Designing an antibody Fv against a Cellvibrionaceae phage protein

A glutamate on a short strand stands out at this site, offering a partner both its backbone and its negative charge. It belongs to a phage protein from Cellvibrionaceae, possibly a single domain of it. Every structure and binding outcome here is computed rather than measured.

Target: MANPTILIKEYNIIWEALAHYEKYLEQMSLSSSSEDEELIFDEKLQDIESARKTIQYGALNSYGVELK

Starting Fv: VH: QVQLPESGPRLVKPSETLSLTCSVSGESISAEGQRWTWIRQHPGKGLEWIGNIVLGEFINYSPSLKTRLTISIDTSKNQFYLRLNSATAADTAVYYCARLYRIIMTLEKTEPDKMVWGQGTTVTVSS VL: DIVMTQSPLSLPVTPGEPASISCRSSQSDPDDDGNTLLDWYLQKPGQSPQLLIYLVSNRISGVPDRFSGSGSGTYFTLKISRVEAEDVGVYYCMQLSQAPYTFGQGTKVEIK

Computed backbone of the complex, before any changes:
């Protein structure tokens, strides 16, 4: 069974959603009052960076679209 | 200005390997996300996409040519290459290298970057 | 493979008159809300092709507004409202919605 096709509009909305979540996590990391909390948010920020690259790569490979 | 001259033998014998070089000037071939592309045009006929390479990310080949086709980059020479094994008369064409445009999508706008073509080089496959 | 079929293949025109070229795809692009990856190219005599229109209807910077693209689904049209001598050459549509990317056969536009 072939993988589902992600449409250009879907890539774009996921990209926007990840950008918003990244901003949220940055604020939570900056406002955390413990090193344990800060580490949790910083680890999620690394996951977001990886996810954004994966989405960007997929859009470029599938359609030649550069998400910015 | 970015320029993409093609070079290589103009005559190739059947069953031999067709090999072409695209020399990129005015831009680094290492630029992120660029699709370095080969397109050919058969005599008196239309255009055919052959394939493209994005450095460090992916290579896409035309399925009809994939078993004979290799596209590669040499960053130290600022060049990319086409190799097409087992050439036949059907491979006679004008070969273009190109930097295929991207659609740049931001919150504010959707716009293409610039597409660049080489001048084309004719390759004849004949005994 | 998506087959792109152009009509007409030869189009003699009188300067100052309109021209219309159609392009039909064998499959529709599922990205149909402003994201249809359909291009138009012009190859002037002795030159490499040049991109004129992207995403069905958007002119590349520097392309005169006498060129317009339209269409949806499987049927697309390039129109030139008043043909000028510099517009002669072969016009190609191209789909980029799925590999292998494919061109129409070309439409040769000439002054008669």
């Amino acid at each position: 069974m072939a993988n589902p096709t992600i449409l250009i509009k879907e890539y774009n909305i996921i990209w926007e959603a990840l950008a918003h979540y990244e901003k949220y996590l940055e604020q939570m990391s900056l406002s955390s009052s413990s090193e344990d909390e800060e580490l949790i948010f910083d680890e999620k920020l690394q996951d977001i960076e990886s996810a954004r690259k994966t989405i960007q790569y997929g859009a470029l490979n599938s359609y030649g679209v550069e998400l910015k | 200005q970015v320029q993409l001259p093609e070079s290589g033998p103009r005559l190739v014998k059947p069953s031999e390997t067709l090999s072409l070089t695209c020399s990129v000037s005015g831009e680094s071939i290492s630029a992120e996300g660029q699709r370095w592309t080969w397109i050919r045009q058969h005599p008196g006929k239309g255009l055919e996409w052959i394939g493209n390479i994005v450095l460090g990310e992916f290579i896409n080949y035309s399925p009809s040519l994939k078993t004979r086709l290799t596209i590669s980059i040499d960053t130290s020479k600022n060049q990319f290459y086409l190799r097409l094994n087992s050439a036949t008369a059907a491979d006679t064409a004008v070969y273009y290298c190109a930097r295929l445009y991207r659609i740049i999508m931001t919150l504010e706008k959707t716009e293409p970057d610039k597409m660049v073509w080489g001048q084309g080089t004719t390759v004849t496959v004949s005994s | 493979d998506i087959v792109m079929t152009q009509s007409p293949l030869s189009l003699p025109v009188t300067p100052g008159e309109p021209a219309s070229i159609s392009c039909r795809s064998s499959q529709s692009d599922p990205d149909d809300d402003g994201n249809t990856l359909l291009d138009w190219y012009l190859q002037k005599p002795g030159q490499s092709p040049q991109l004129l229109i992207y995403l069905v209807s958007n002119r590349i910077s520097g392309v005169p507004d006498r060129f317009s693209g339209s269409g949806s689904g499987t049927y697309f049209t390039l129109k030139i409202s008043r043909v000028e001598a510099e517009d002669v050459g072969v016009y190609y549509c191209m789909q980029l919605s799925q590999a292998p990317y494919t061109f129409g056969q070309g439409t040769k536009v000439e002054i008669k």

Heavy-chain residues carry H:, light-chain residues L:, and target residues no prefix; numbering runs sequentially along each chain. The glutamate is Glu66. In the starting model, CDR-H3 pairs with its strand, CDR-H2 meets the helix bearing Tyr57, Leu60 and Asn61, and CDR-L1 covers Leu7, Ile8 and Lys9. Each candidate is made from the best design so far, the parent, and compared with it.

What is the predicted binding outcome of H:Ala31→Ile + L:Pro30→Leu?

Result: A reduction. H:Ala31 in CDR-H1 has no steady target contact, while L:Pro30 rests against Leu7. The candidate cannot be placed reliably on the target. Losing proline's rigidity may unsettle CDR-L1, but either mutation could be responsible.

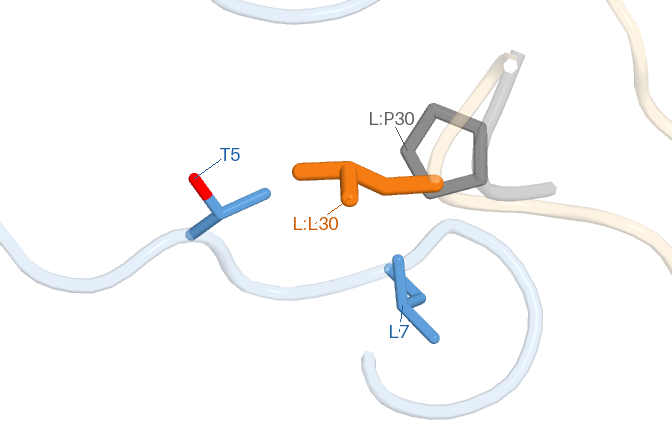
L:Pro30→Leu near Thr5 and Leu7, with the old side chain gray, the new one orange and target residues blue. These views use one predicted model apiece and draw its polar contacts as dashes; only those that persist from model to model count as bonds in the text.

What does H:Thr106→Ile do to the modelled interaction?

Result: It loosens it. This CDR-H3 threonine only grazes Lys68, yet isoleucine leaves the binding position uncertain. So slight a contact explains little; perhaps the loop prefers a small polar side chain here.

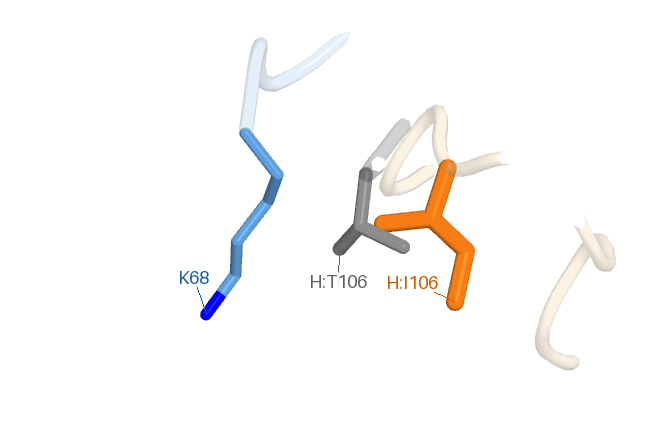
H:Thr106→Ile beside Lys68.

Should we expect L:Asn35→Tyr + L:Leu38→Phe + L:Ala99→Pro to leave binding intact, or change it?

Result: Leave it intact, by prediction. Tyrosine lies against Ile8 as asparagine did, and the other positions make no steady target contact before or after. The parent stays.

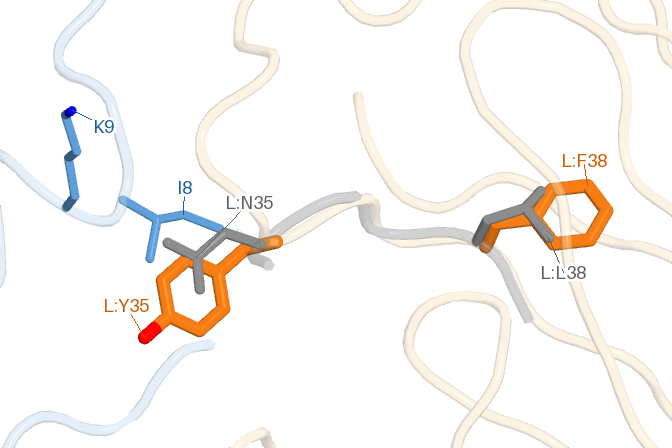
L:Asn35→Tyr + L:Leu38→Phe, shown with Ile8 and Lys9.

Is predicted binding better or worse with H:Glu57→Arg + L:Asn35→Arg + L:Ser97→His?

Result: Neither; it looks about equal. H:Arg57 keeps the contact with Tyr57 and adds a hydrogen bond, but L:Arg35 largely lets go of Ile8. L:His97, like the serine, only brushes Ser62 and Tyr63. Gain and loss may cancel, and the parent stays.

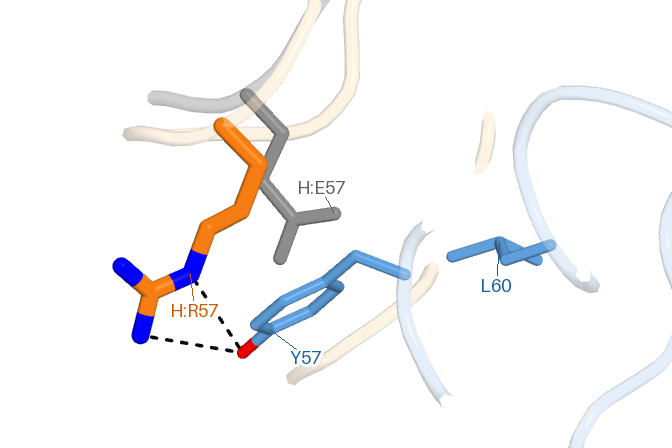
H:Glu57→Arg near Tyr57 and Leu60.

What verdict does H:Phe58→Arg + L:Asp33→Tyr earn for binding?

Result: Unfavourable; predicted binding goes down. The phenylalanine covers Tyr57, Leu60 and Asn61, and the aspartate forms a salt bridge with Lys9. With both a hydrophobic ring and a negative charge removed, no dependable complex emerges, and either loss could matter.

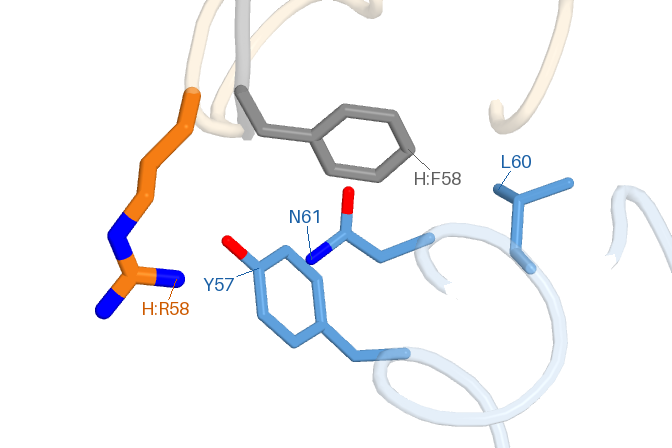
H:Phe58→Arg, laid onto the parent's pose, with Tyr57, Leu60 and Asn61.

What binding outcome is computed for H:Arg102→His + L:Ser97→Arg?

Result: A large reduction. H:Arg102 lies along Leu60 and forms a salt bridge with Glu66, whereas L:Ser97 hardly reaches the target. The candidate's placement is uncertain. Histidine, shorter and mostly uncharged, probably cannot keep the bridge, though the new light-chain arginine may also interfere.

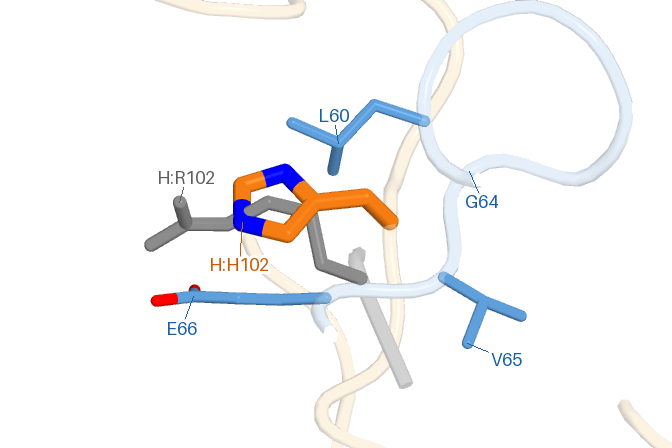
H:Arg102→His with Leu60, Gly64, Val65 and Glu66.

What does H:Arg35→Tyr + H:Ile103→Thr do to the predicted interaction?

Result: It loosens it greatly. H:Arg35 in CDR-H1 skims Tyr63 and Gly64. H:Ile103 makes backbone hydrogen bonds with Gly64 and Glu66 and leans on Val65. No reliable arrangement is found for the candidate. Threonine offers Val65 less hydrophobic surface, but the tyrosine could equally be the cause.

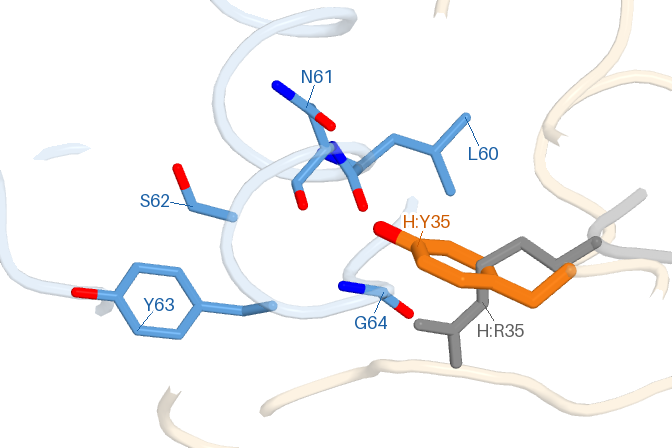
H:Arg35→Tyr, laid onto the parent's pose, beside the stretch from Leu60 to Gly64.

Would H:Ile103→Leu + L:Asp31→Leu + L:Leu37→Pro be expected to preserve binding, or change it?

Result: Change it, much for the worse, with no trustworthy model of the complex. Besides the strand-pairing isoleucine, this replaces L:Asp31, which hydrogen-bonds to the Ile8 backbone, and L:Leu37, which touches Ile8 and Tyr63. Leucine cannot make aspartate's side-chain hydrogen bond, and proline may distort CDR-L1; the effects cannot be separated.

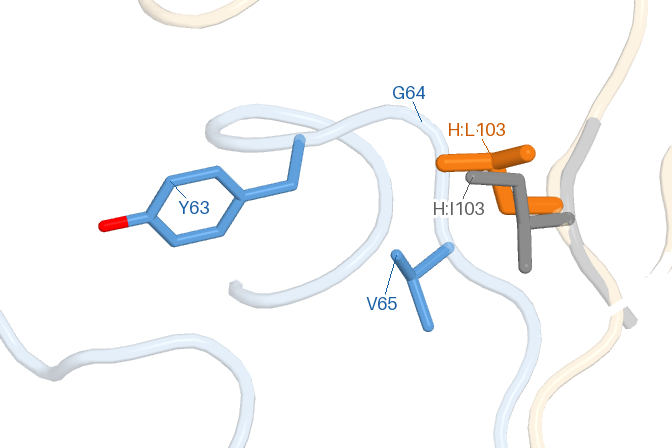
H:Ile103→Leu with Tyr63, Gly64 and Val65.

Does H:Val54→Leu + L:Asn35→Tyr leave predicted binding better or worse than the parent's?

Result: Better. In CDR-H2, valine scarcely reaches Leu60, while the longer leucine settles against Leu60 and Asn61. L:Tyr35 keeps the Ile8 contact. Elsewhere, L:Tyr101 gains a hydrogen bond to the Ser62 backbone, while H:Glu57 leaves Tyr57, H:Phe58 leaves Leu60 and H:Leu107 leaves Glu16. The same tyrosine mutation appeared in a neutral candidate, which points to the leucine without proving it. Both mutations enter the new parent.

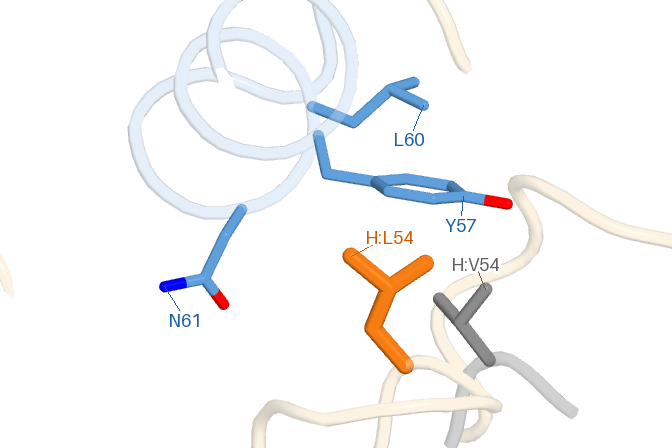
H:Val54→Leu with Tyr57, Leu60 and Asn61.

What is the verdict on H:Ile103→Val + H:Ile104→Gln + L:Asp31→Glu?

Result: Unfavourable; computed binding falls. H:Val103 keeps the backbone pairing, but H:Gln104 retains only Glu66 of isoleucine's contacts with Glu66 and Lys68. L:Glu31 holds the backbone hydrogen bond to Ile8 and loses the one to Lys9. H:Met105 loses its backbone bond to Lys68, although it now touches Leu67 and H:Thr106 touches Lys68. The lost hydrogen bonds may outweigh this new packing.

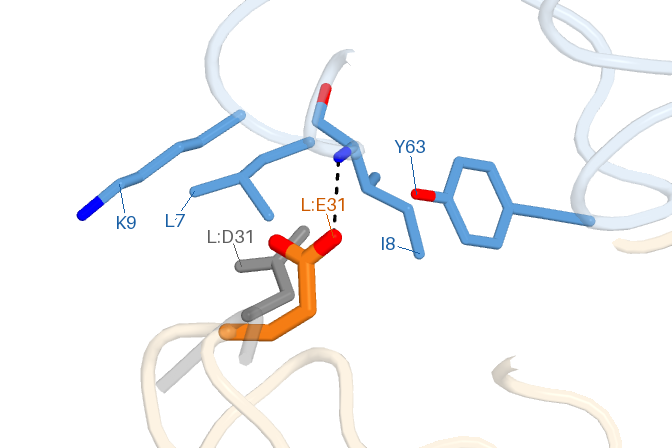
L:Asp31→Glu with Leu7, Ile8, Lys9 and Tyr63.

What binding outcome should we predict for L:Leu37→Tyr?

Result: A large reduction. Leucine sits against Ile8 and Tyr63, and this mutation alone leaves the Fv without a convincing position. The spot probably has little room for a larger ring with a polar tip.

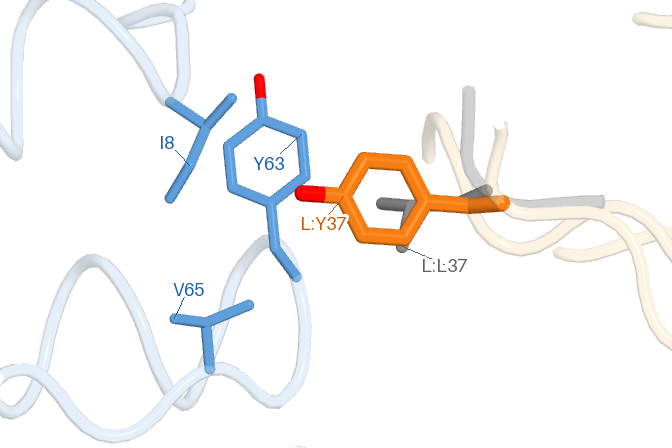
L:Leu37→Tyr with Ile8, Tyr63 and Val65.

How does H:Gly33→Ala + H:Ile103→Thr + L:Leu37→Ile affect the modelled interaction?

Result: It weakens it sharply, and the docking becomes uncertain. H:Gly33 lies just within reach of Leu60, so alanine might crowd it. Threonine again puts a polar group at the strand pairing, and isoleucine changes the branching against Ile8 and Tyr63. Any of these could contribute.

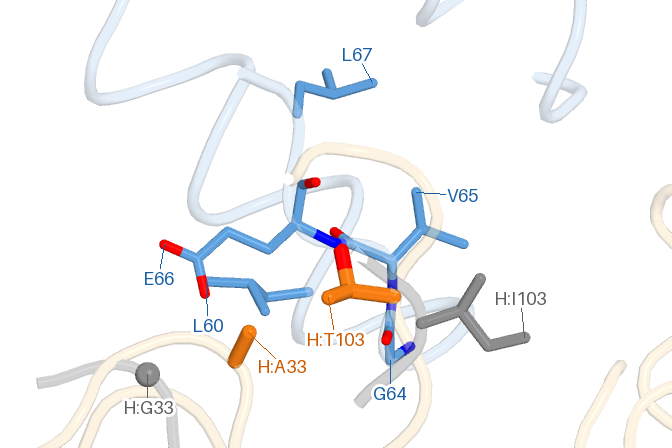
H:Ile103→Thr + H:Gly33→Ala, laid onto the parent's pose, with Leu60 and Gly64 through Leu67.

Should H:Arg35→Phe + H:Phe58→Leu leave predicted binding intact, or change it?

Result: Change it, much for the worse. The arginine lightly touches Leu60, Asn61, Tyr63 and Gly64, and the phenylalanine contacts Tyr57 and Asn61. No reliable complex is predicted. A rigid ring may fit poorly at H:35, or leucine may cover too little at H:58; neither is tested alone.

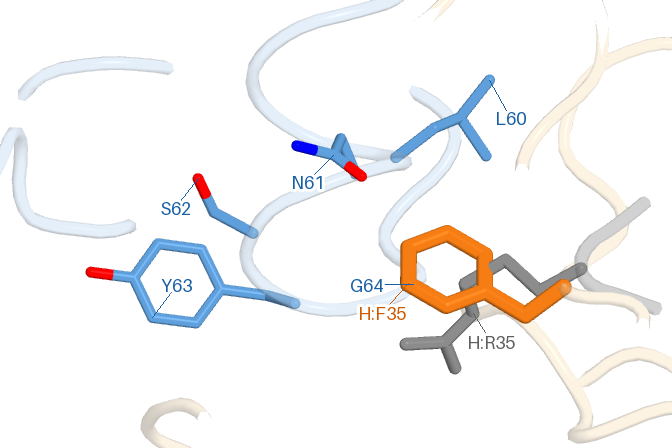
H:Arg35→Phe, laid onto the parent's pose, beside the stretch from Leu60 to Gly64.

Is the Fv predicted to bind better or worse with L:Tyr101→His?

Result: Better. This CDR-L3 tyrosine hydrogen-bonds to the Ser62 backbone, whereas histidine only grazes Ser62. Meanwhile, L:Asp32 comes into contact with Lys9. The local contacts do not explain the gain, though a smaller ring may let the light chain settle differently. The mutation joins the parent.

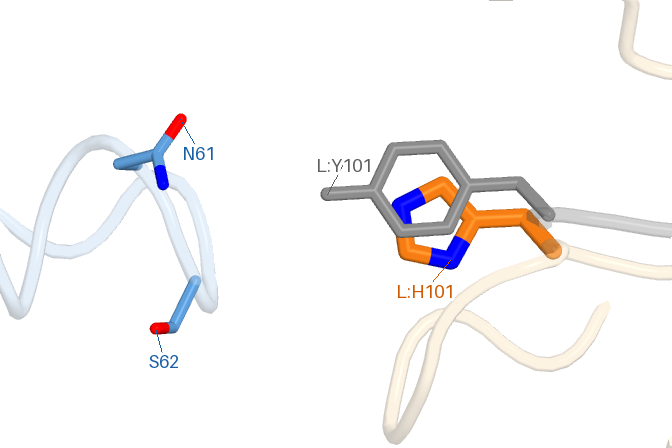
L:Tyr101→His near Asn61 and Ser62.

What verdict would you give H:Arg102→Lys + H:Ile103→Leu + L:Ala99→Phe?

Result: Favourable; predicted binding goes up. Lysine keeps the Leu60 contact and the salt bridge, and also lies against Glu66. Leucine preserves the backbone pairing and reaches Val65, which isoleucine no longer does in the parent. L:Phe99 brushes Asn61 and Ser62, where alanine had no steady contact. Closer packing along the strand is a plausible reason, and the earlier loss involving H:Leu103 may have come from its companions. All three mutations are carried forward and share the credit.

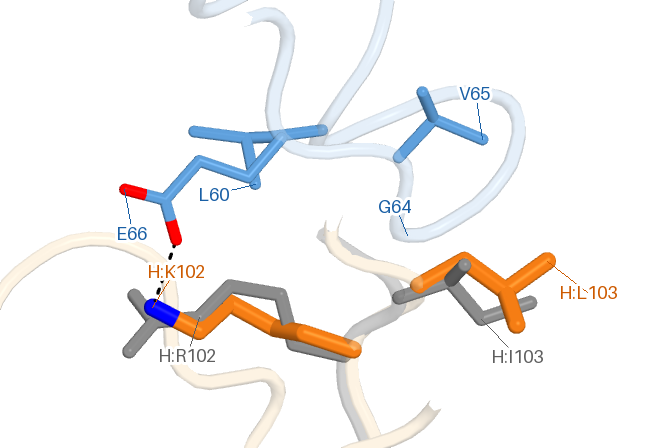
H:Arg102→Lys + H:Ile103→Leu with Leu60, Gly64, Val65 and Glu66.

What is the computed binding outcome of H:Leu107→Asn + L:Asp31→Ala?

Result: No meaningful shift. Asparagine largely gives up leucine's contact with Glu16. Alanine still touches Leu7 but loses Ile8 and the hydrogen bonds to the Ile8 and Lys9 backbone. Those bonds thus seem dispensable in this parent, so earlier losses cannot simply be blamed on replacing L:Asp31. The parent stays.

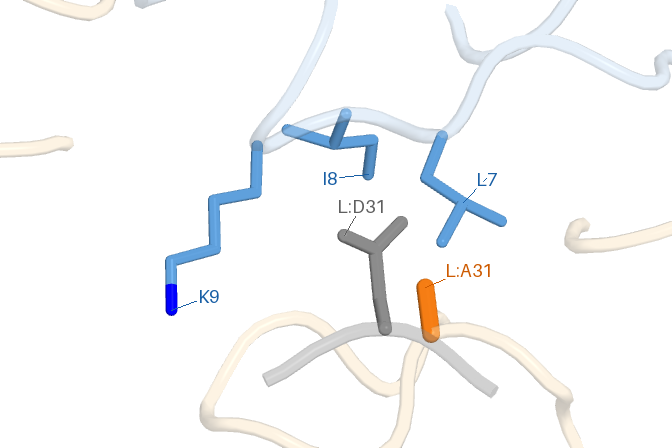
L:Asp31→Ala with Leu7, Ile8 and Lys9.

The best design carries H:Val54→Leu + H:Arg102→Lys + H:Ile103→Leu + L:Asn35→Tyr + L:Ala99→Phe + L:Tyr101→His. It is predicted to bind far better than the starting Fv, with moderate confidence in the interface.

Final Fv: VH: QVQLPESGPRLVKPSETLSLTCSVSGESISAEGQRWTWIRQHPGKGLEWIGNILLGEFINYSPSLKTRLTISIDTSKNQFYLRLNSATAADTAVYYCARLYKLIMTLEKTEPDKMVWGQGTTVTVSS VL: DIVMTQSPLSLPVTPGEPASISCRSSQSDPDDDGYTLLDWYLQKPGQSPQLLIYLVSNRISGVPDRFSGSGSGTYFTLKISRVEAEDVGVYYCMQLSQFPHTFGQGTKVEIK

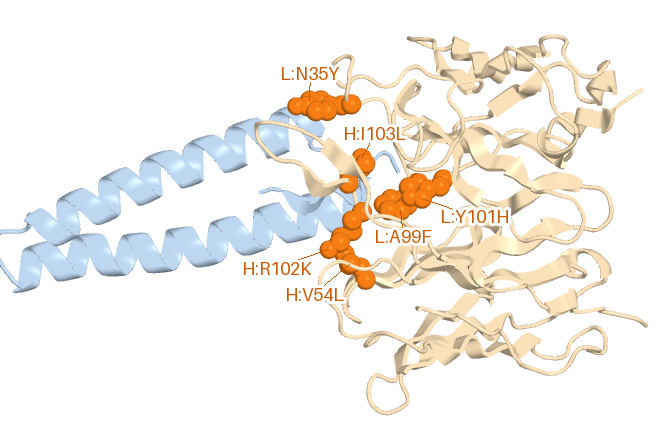
The whole final complex, with the target pale blue, the binder pale orange and side chains that differ from the start as orange spheres.

What does this target want? The predictions favour a CDR-H3 whose backbone pairs with Gly64, Glu66 and Lys68. They favour a long, positive side chain at H:102 for Glu66, leucine at H:103 for Val65, and the small polar H:Thr106. The untested H:Met105 spans Ile8, Asn12 and Val65.

On the helix from Tyr57 to Asn61, the best model uses hydrophobic cover from H:Leu54 and H:Phe58, with hydrogen bonds from H:Glu32 and H:Asn60. Around Ile8 it uses L:Leu37 and L:Tyr35, the latter also hydrogen-bonding to Asn12, while the acidic L:Asp32 pairs with Lys9. At L:101, histidine is preferred to tyrosine.

The clearest things to avoid, each modelled alone, are tyrosine at L:37 and isoleucine at H:106. Combined mutations also caution against other replacements of L:Leu37, rings at H:35, histidine at H:102, threonine at H:103 and the loss of H:Phe58.